# Antibody Fv variants against a bacterial ROK family protein

The target is a bacterial ROK family protein: MPNLGFDIGGTNLRVLRLNDDGSSSALQQQQHPNEPEAIISIVVKLARTLIQETTESITTIGVGCAGHVLPTGVIKSSPNLPNFIDFPLKQILEEEIQTQVLVENDANCSAWAEYQIGAG

The starting design, numbered sequentially along each chain: VH: QVQLQQSGPRLVRPSQTLSLTCAISGDSISNSRSLWSWIRQSPSRGLEWLGRTEYKKSWNNYYAVSVKSRITVNPDTSRNQFTLQLNSVTPEDTALYYCARLVQGYDFSVAFDYWGQGTLVTVSS VL: QSALTQPASVSGSPGQSITISCTGTSSRPFPLIDLSWYQQHPDKAPKVLLYDVSKRPSGVSSRFSGSKSGNTASLTISGLQAEDQADYHCSSYRFKGPSVFGGGTKLTVL

Predicted complex (target, then binder):
């Protein structure tokens, strides 16, 4: 079950705690420069830090990204993130974080806790 | 001020085990933001990372593929030091050996910020 | 076989700018996220110059700058001085995995 979620919007990145009871809470929010490498760097560094520092085990990280997300975790296109074209977001994040990553459309991020509880 | 002081033999015969010790002052070996590493240097290979030990909720070790079958890096919390053991050495293991701290900063990035003085180890009959 | 490729040597004259490259393999989409640079004078241990591609630790001159483009990071030394003559190494960290060093670059100041 993911304990941690990232929501990558057009101008902001939010870090969310995903609780076992289906609730979520925002941990922090910051602007991002709308460049794939910078966004990846922010997400990877925060995820590694939270994996190392939280008392609960983090085994799956959820990532919401604006745009058309394929089932493989590839971003086909994003009107609000124009440099995310056929972008292998899931693959990149999993390699850098060494933890399972689930990538979804950002409209689905707020429903992740319900979805994950139903699946698990 | 962090200091890393190395010790160990400078001559080792082929097939034996190379053992080096790195004593730490100014930091704790159990500091979760300090990743304790061994690196060697030779004219033919340049700098070569060998392995590290780190404390994240538990002790974890990571090793270079080239030496993974022969290497052990051990923390010693009571003496605030860590050791390198490299088994079954050959003359190709002749190198200048360094211990180093790979520090994880608050900005989520890492660097080798403190190095030991270096120990030139010769593997020869 | 180093996973990070550096030129064996570069040279420059006092006052000039020079650039040293560090190129990773194409097997990772973002192979240089945790890249750092080290300066090593003869008979001395390496000393960190840059981390996270372009950030300078306290006490490192602003003449040293870093950048990356695709799979290649670059160390640039502006206003070259005689004391910059040294070996320069890049290194990449892998979370829960091995680190790696480039082969090193000897800088000669003419």

All structures and effects on binding are a prediction model's estimates, presumably reasonable but not measured.

## 1. VL D52E/F95L

The starting design is the first reference. Its VL Asp52 forms a salt bridge with target Lys45, and VL Phe95 rests against target Arg48, Ile51, Gln52 and Ile97. With D52E/F95L, predicted binding is greatly reduced, so the reference stays. The model cannot place this candidate reliably; leucine may cover too little surface, or the longer acid may fit poorly.

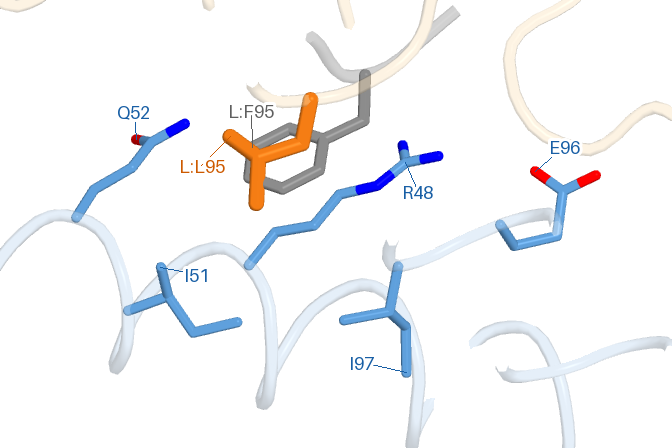
VL F95L, old side chain in gray and new in orange, with target Arg48, Ile51 and Ile97 in blue. Each close-up shows one of several predicted models, with close polar atoms joined by dashes; the text goes by what most predictions agree on, which may be fewer bonds.

## 2. VL F30R/F95E

Two aromatic residues become charged: VL Phe30, which touches target Glu37 and Phe87, and VL Phe95, beside target Ile51 and Ile97. The candidate ranks far lower and is dropped. No dependable complex emerges, perhaps because two separate nonpolar contacts go at once.

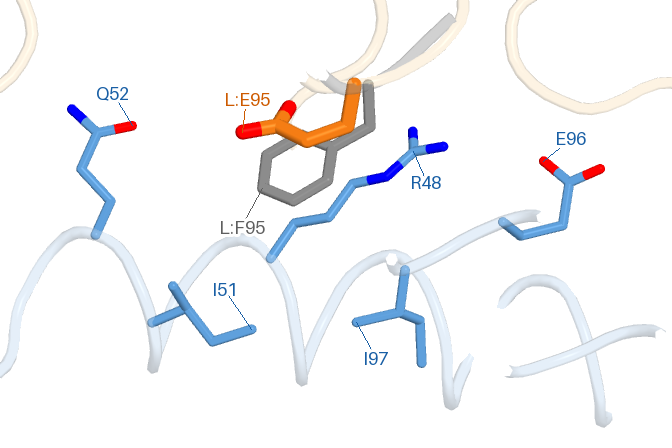
VL F95E beside target Arg48, Ile51 and Ile97.

## 3. VH R33N, VL R94Y/F95Q

These changes replace VH Arg33 and VL Arg94, salt-bridged to target Glu53 and Glu95 respectively, along with the VL Phe95 ring. The result is a large predicted loss. The binding geometry is uncertain, but giving up two charge pairs and aromatic packing is a plausible cause.

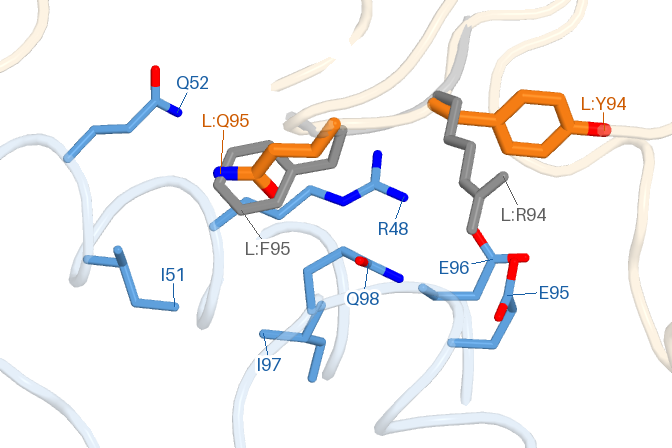
VL R94Y/F95Q, overlaid on the reference pose, near target Arg48, Glu95 and Ile97.

## 4. VH F108M, VL D34E/F95K

Methionine replaces VH Phe108, which lies against target Lys45, Leu46 and Thr49. VL Asp34 and Phe95, both touching target Arg48, become glutamate and lysine. By the model, this candidate is much less likely to bind. It has no settled pose, so repulsion between the new lysine and target Arg48 is only one possibility.

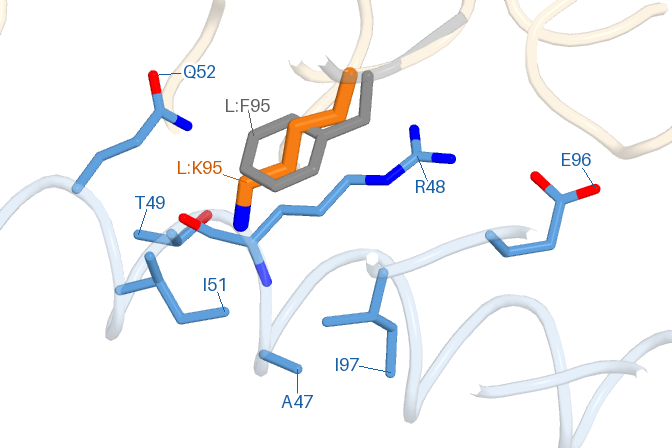
VL F95K, overlaid on the reference pose, with target Arg48, Ile51 and Gln52.

## 5. VH F108S, VL R94H/F95E

Serine replaces VH Phe108 at target Lys45, Leu46 and Thr49, histidine replaces VL Arg94 at target Glu95, and glutamate replaces VL Phe95. Predicted binding is essentially unchanged, and the reference stays.

VL Glu95 forms a salt bridge with target Arg48, VL His94 hydrogen-bonds to target Glu95, and VH Ser108 still touches target Lys45. Elsewhere, VL Asp34 gains a salt bridge and VL Arg28 loses one. The new polar contacts may offset the lost packing, although candidate 2 suggests that this depends on the accompanying changes.

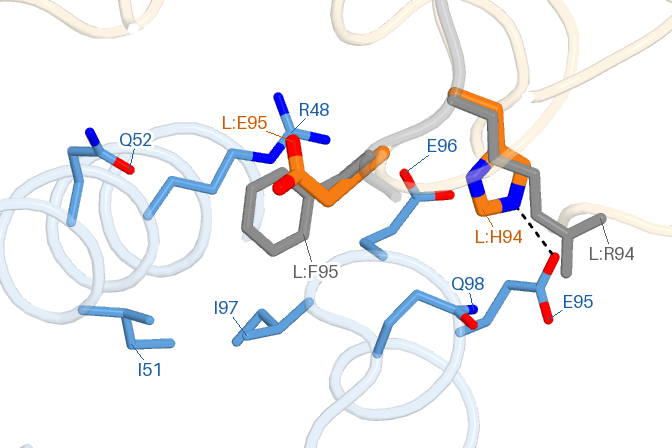
VL R94H/F95E with target Arg48, Ile51 and Glu95.

## 6. VH K56G, VL I33V/F95K

VH Lys56, hydrogen-bonded to target Gln52, and VL Ile33, against target Glu96, both shrink, while VL Phe95 becomes lysine. The candidate is far inferior by the score and cannot be placed with confidence. As in candidate 4, a positive charge near target Arg48 may contribute.

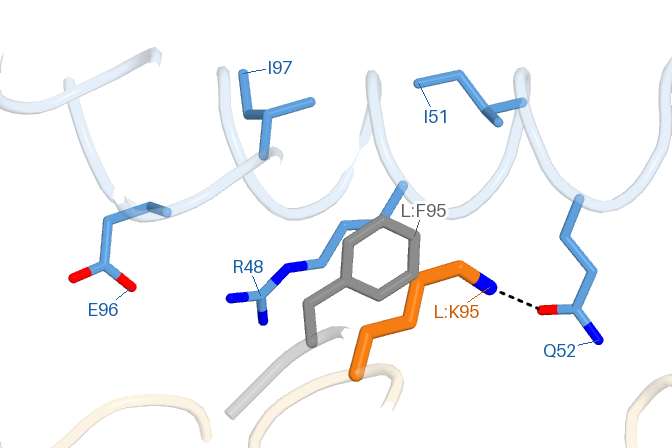
VL F95K near target Arg48, Ile51 and Ile97.

## 7. VL D34E/F95Q/K96N

VL Asp34 and Phe95 both engage target Arg48, whereas VL Lys96 only grazes target Ile51 and Gln98. Changing all three sharply reduces predicted binding. There is no trustworthy pose, but glutamine plausibly offers neither a ring's broad surface nor an acid's attraction to arginine.

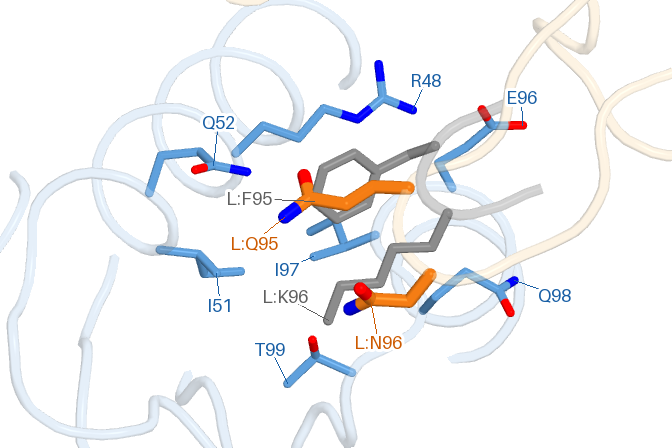
VL F95Q/K96N with target Arg48, Ile51 and Gln98.

## 8. VH Q104E/F108G, VL I33E

Glutamates replace VH Gln104, which brushes target Thr49 and Gln52, and VL Ile33, which touches target Glu96. Glycine removes the VH Phe108 ring from beside target Lys45. A large predicted loss follows, with the complex unresolved. An acid facing target Glu96 may be repelled, and the missing ring could add to the cost.

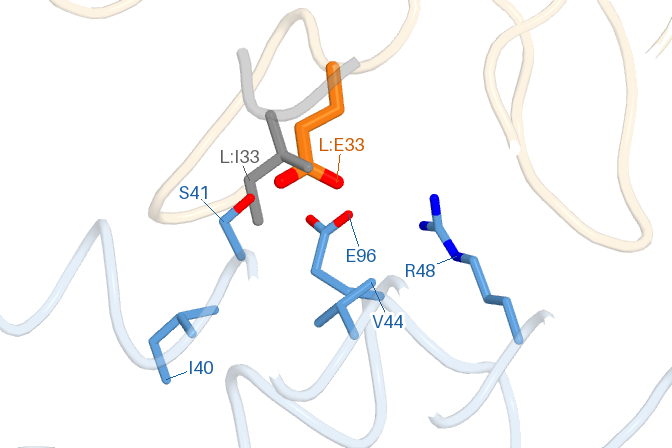
VL I33E among target Val44, Arg48 and Glu96.

## 9. VL F30Y/D52E/F95Q

VL Phe30, against target Glu37 and Phe87, gains a hydroxyl; VL Asp52, paired with target Lys45, lengthens; and VL Phe95 becomes glutamine. This candidate ranks far below the reference and lacks a reliable pose. F95Q is the least conservative change and the natural suspect, but it is not isolated.

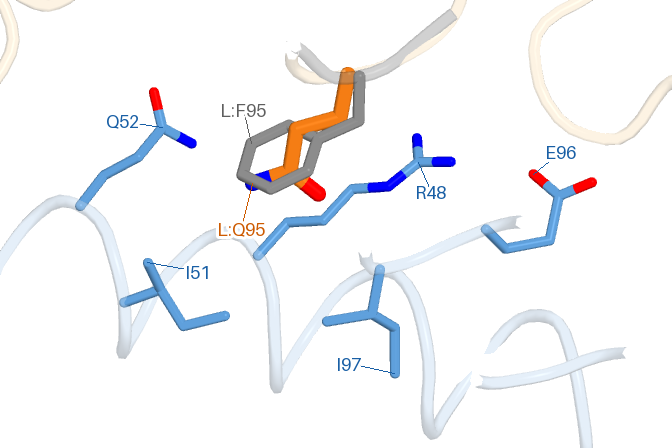
VL F95Q, overlaid on the reference pose, with target Arg48, Ile51 and Ile97.

## 10. VH K56N/S109G

VH Lys56 packs against and hydrogen-bonds to target Gln52, while VH Ser109 hardly reaches target Lys45. With K56N/S109G, predicted binding is improved, and this candidate becomes the reference.

VH Asn56 keeps both interactions, and VH Gly109 makes no lasting contact. VH Lys57 gains packing with target Glu56 and VL Asp52 with target Lys45, while VL Arg28 loses its salt bridge to target Glu95. The contacts do not clearly explain the gain; glycine may let CDR-H3 settle differently.

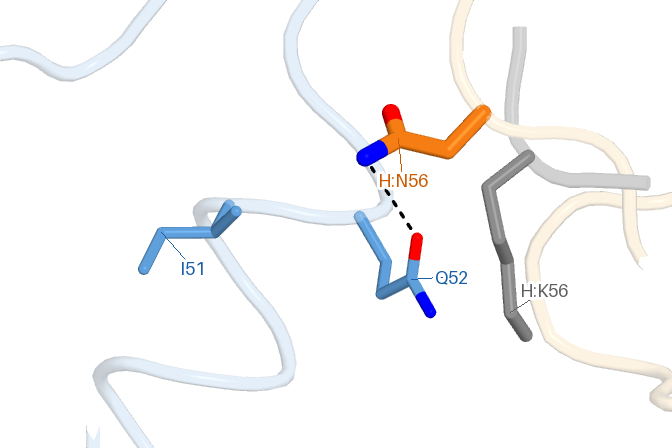
VH K56N beside target Ile51 and Gln52.

## 11. VH G105L/Y106E/F108H

In the new reference, VH Tyr106 lies against target Lys45 and Leu46 and hydrogen-bonds to target Gln30 and Thr49. VH Gly105 skims target Thr49, and VH Phe108 has no stable contact. Changing the three brings a predicted gain, and all are carried forward.

VH His108 now packs against target Lys45, Leu46 and Thr49, with a hydrogen bond to that threonine and a backbone hydrogen bond to target Arg48. VH Leu105 and Glu106 make no persistent contact. VL Tyr93 gains packing with target Arg48, though some contacts to target Gln52 and Glu95 go. Histidine may suit this helix face by combining a flat ring with polar atoms.

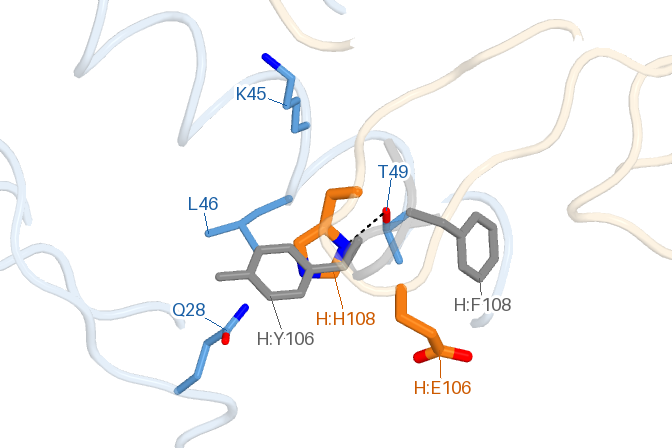
VH Y106E/F108H, with the old binder overlaid on the new pose, near target Lys45, Leu46 and Thr49.

## 12. VL Y93E/K96L

VL Tyr93 rests on target Arg48, and VL Lys96 on target Gln98. With Y93E/K96L, the model finds binding much less likely, so neither change is kept. VL Glu93 forms no steady contact, VL Leu96 only brushes target Ile97 and Gln98, and VL Arg94 loses its salt bridge to target Glu95. An acid near arginine apparently does not ensure a pairing that repays lost packing.

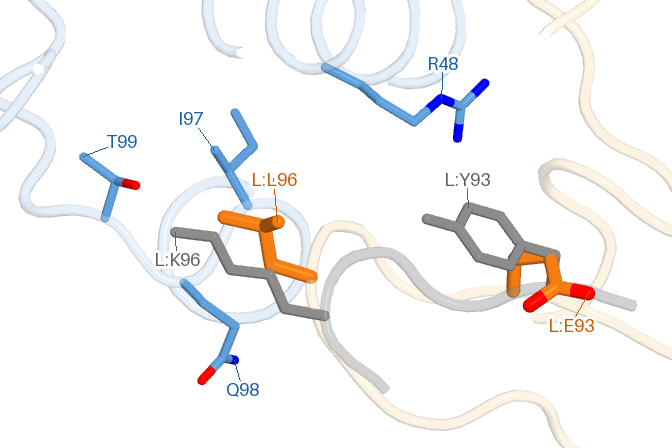
VL Y93E/K96L with target Arg48, Ile97 and Gln98.

## 13. VH H108F, VL D34Y

VH His108, which contacts target Lys45, Leu46, Arg48 and Thr49, returns to phenylalanine. Tyrosine replaces VL Asp34, salt-bridged to target Lys45 and Arg48. The candidate ranks far lower and is dropped. VH Phe108 touches only target Lys45, and VL Tyr34 only target Arg48, probably too little to replace the hydrogen bonds and charge pairs.

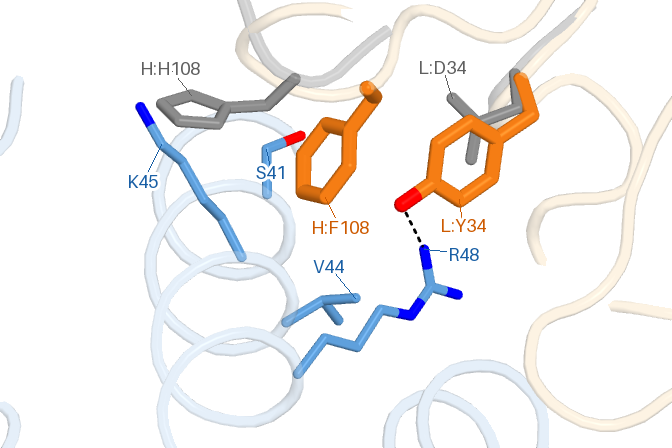
VH H108F and VL D34Y, with the old binder overlaid on the new pose, near target Lys45 and Arg48.

## 14. VH Q104F/E106D, VL D34Y

VH Gln104 lightly touches target Arg48 and Gln52, VH Glu106 has no regular partner, and VL Asp34 pairs with target Lys45 and Arg48. With these three changed, the candidate is superior by the score and becomes the reference.

VH Phe104 packs against target Arg48, while VL Tyr34 hydrogen-bonds to it and lies against target Lys45. VL Ile33 gains contact with target Val44. VH His108 trades its earlier hydrogen bonds and its contact with target Leu46 for a backbone hydrogen bond to target Lys45. Since candidate 13 also has D34Y, the tyrosine's value seems to depend on its surroundings, possibly VH His108 or Phe104.

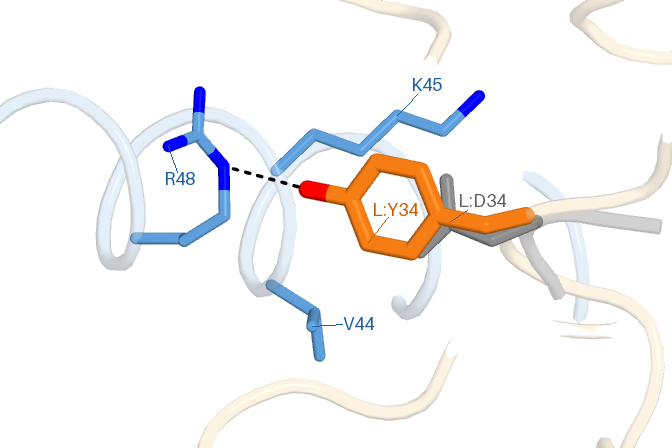
VL D34Y with target Val44, Lys45 and Arg48.

## 15. VH N56T, VL P29R/F30K

Threonine replaces VH Asn56 at target Gln52. Basic residues replace VL Pro29, on target Ile92, and VL Phe30, on target Pro36, Glu37, Ile40, Phe87 and Ile92. Predicted binding falls steeply, and the reference stays. No convincing pose remains, plausibly because charged side chains suit this largely nonpolar patch poorly.

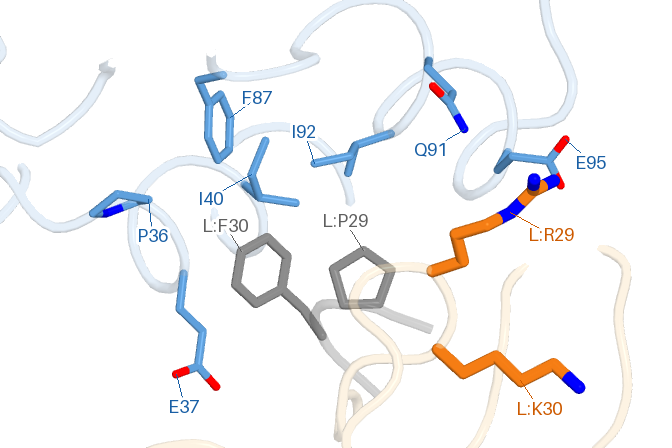
VL P29R/F30K, overlaid on the reference pose, with target Ile40, Phe87 and Ile92.

## 16. VH D107S, VL F95D/K96H

VH Asp107 sits near the like charge of target Glu53, VL Phe95 covers target Arg48, Ile51 and Ile97, and VL Lys96 touches target Gln98. Changing all three gives a large predicted loss, and none is kept. The pose is uncertain, but lost packing may outweigh any relief of repulsion.

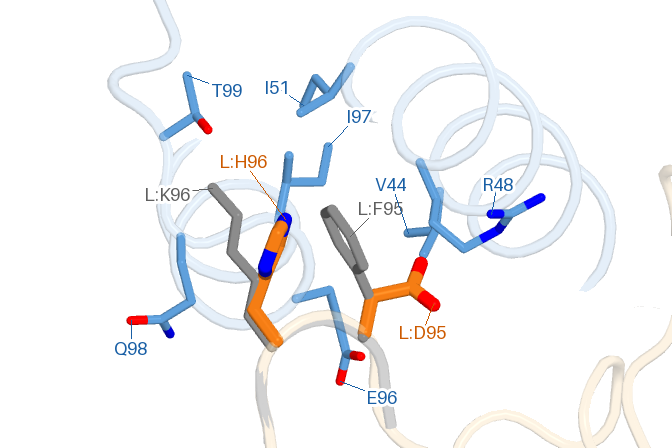
VL F95D/K96H, overlaid on the reference pose, near target Arg48, Ile97 and Gln98.

## The final design

Candidate 14 is the best overall and ranks far above the start. It carries VH K56N/Q104F/G105L/Y106D/F108H/S109G and VL D34Y.

Its sequence: VH: QVQLQQSGPRLVRPSQTLSLTCAISGDSISNSRSLWSWIRQSPSRGLEWLGRTEYNKSWNNYYAVSVKSRITVNPDTSRNQFTLQLNSVTPEDTALYYCARLVFLDDHGVAFDYWGQGTLVTVSS VL: QSALTQPASVSGSPGQSITISCTGTSSRPFPLIYLSWYQQHPDKAPKVLLYDVSKRPSGVSSRFSGSKSGNTASLTISGLQAEDQADYHCSSYRFKGPSVFGGGTKLTVL

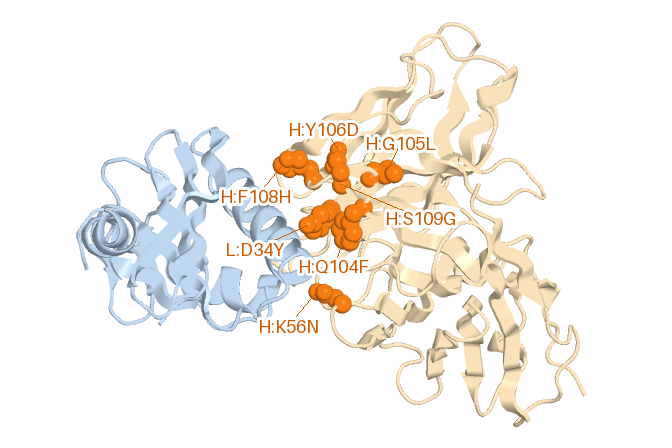
The final complex, with the target pale blue, the binder pale orange and side chains that differ from the start as orange spheres.

## What this target wants from a binder

The predictions favor aromatic cover for two largely nonpolar patches: VL Phe30, with VL Pro29 alongside, around target Ile40, Phe87 and Ile92, and VL Phe95 over target Ile51 and Ile97. On the helix bearing target Lys45 and Arg48, they favor rings, some able to hydrogen-bond: VH Phe104 and His108, and VL Tyr34 and Tyr93, supported by nonpolar VL Ile33. Complementary charges complete the modelled interface, with VL Asp52 at target Lys45, VL Lys68 at target Glu37, and VL Arg28 and Arg94 at target Glu96.

The predictions disfavor candidates with basic residues at VL positions 29 and 30, or acids at VL positions 33 and 93. Replacing VL Phe95 accompanies a large predicted loss in all but one candidate, where glutamate pairs with target Arg48 and only matches the reference. Because every candidate combines changes, these preferences are best read as applying to combinations of residues.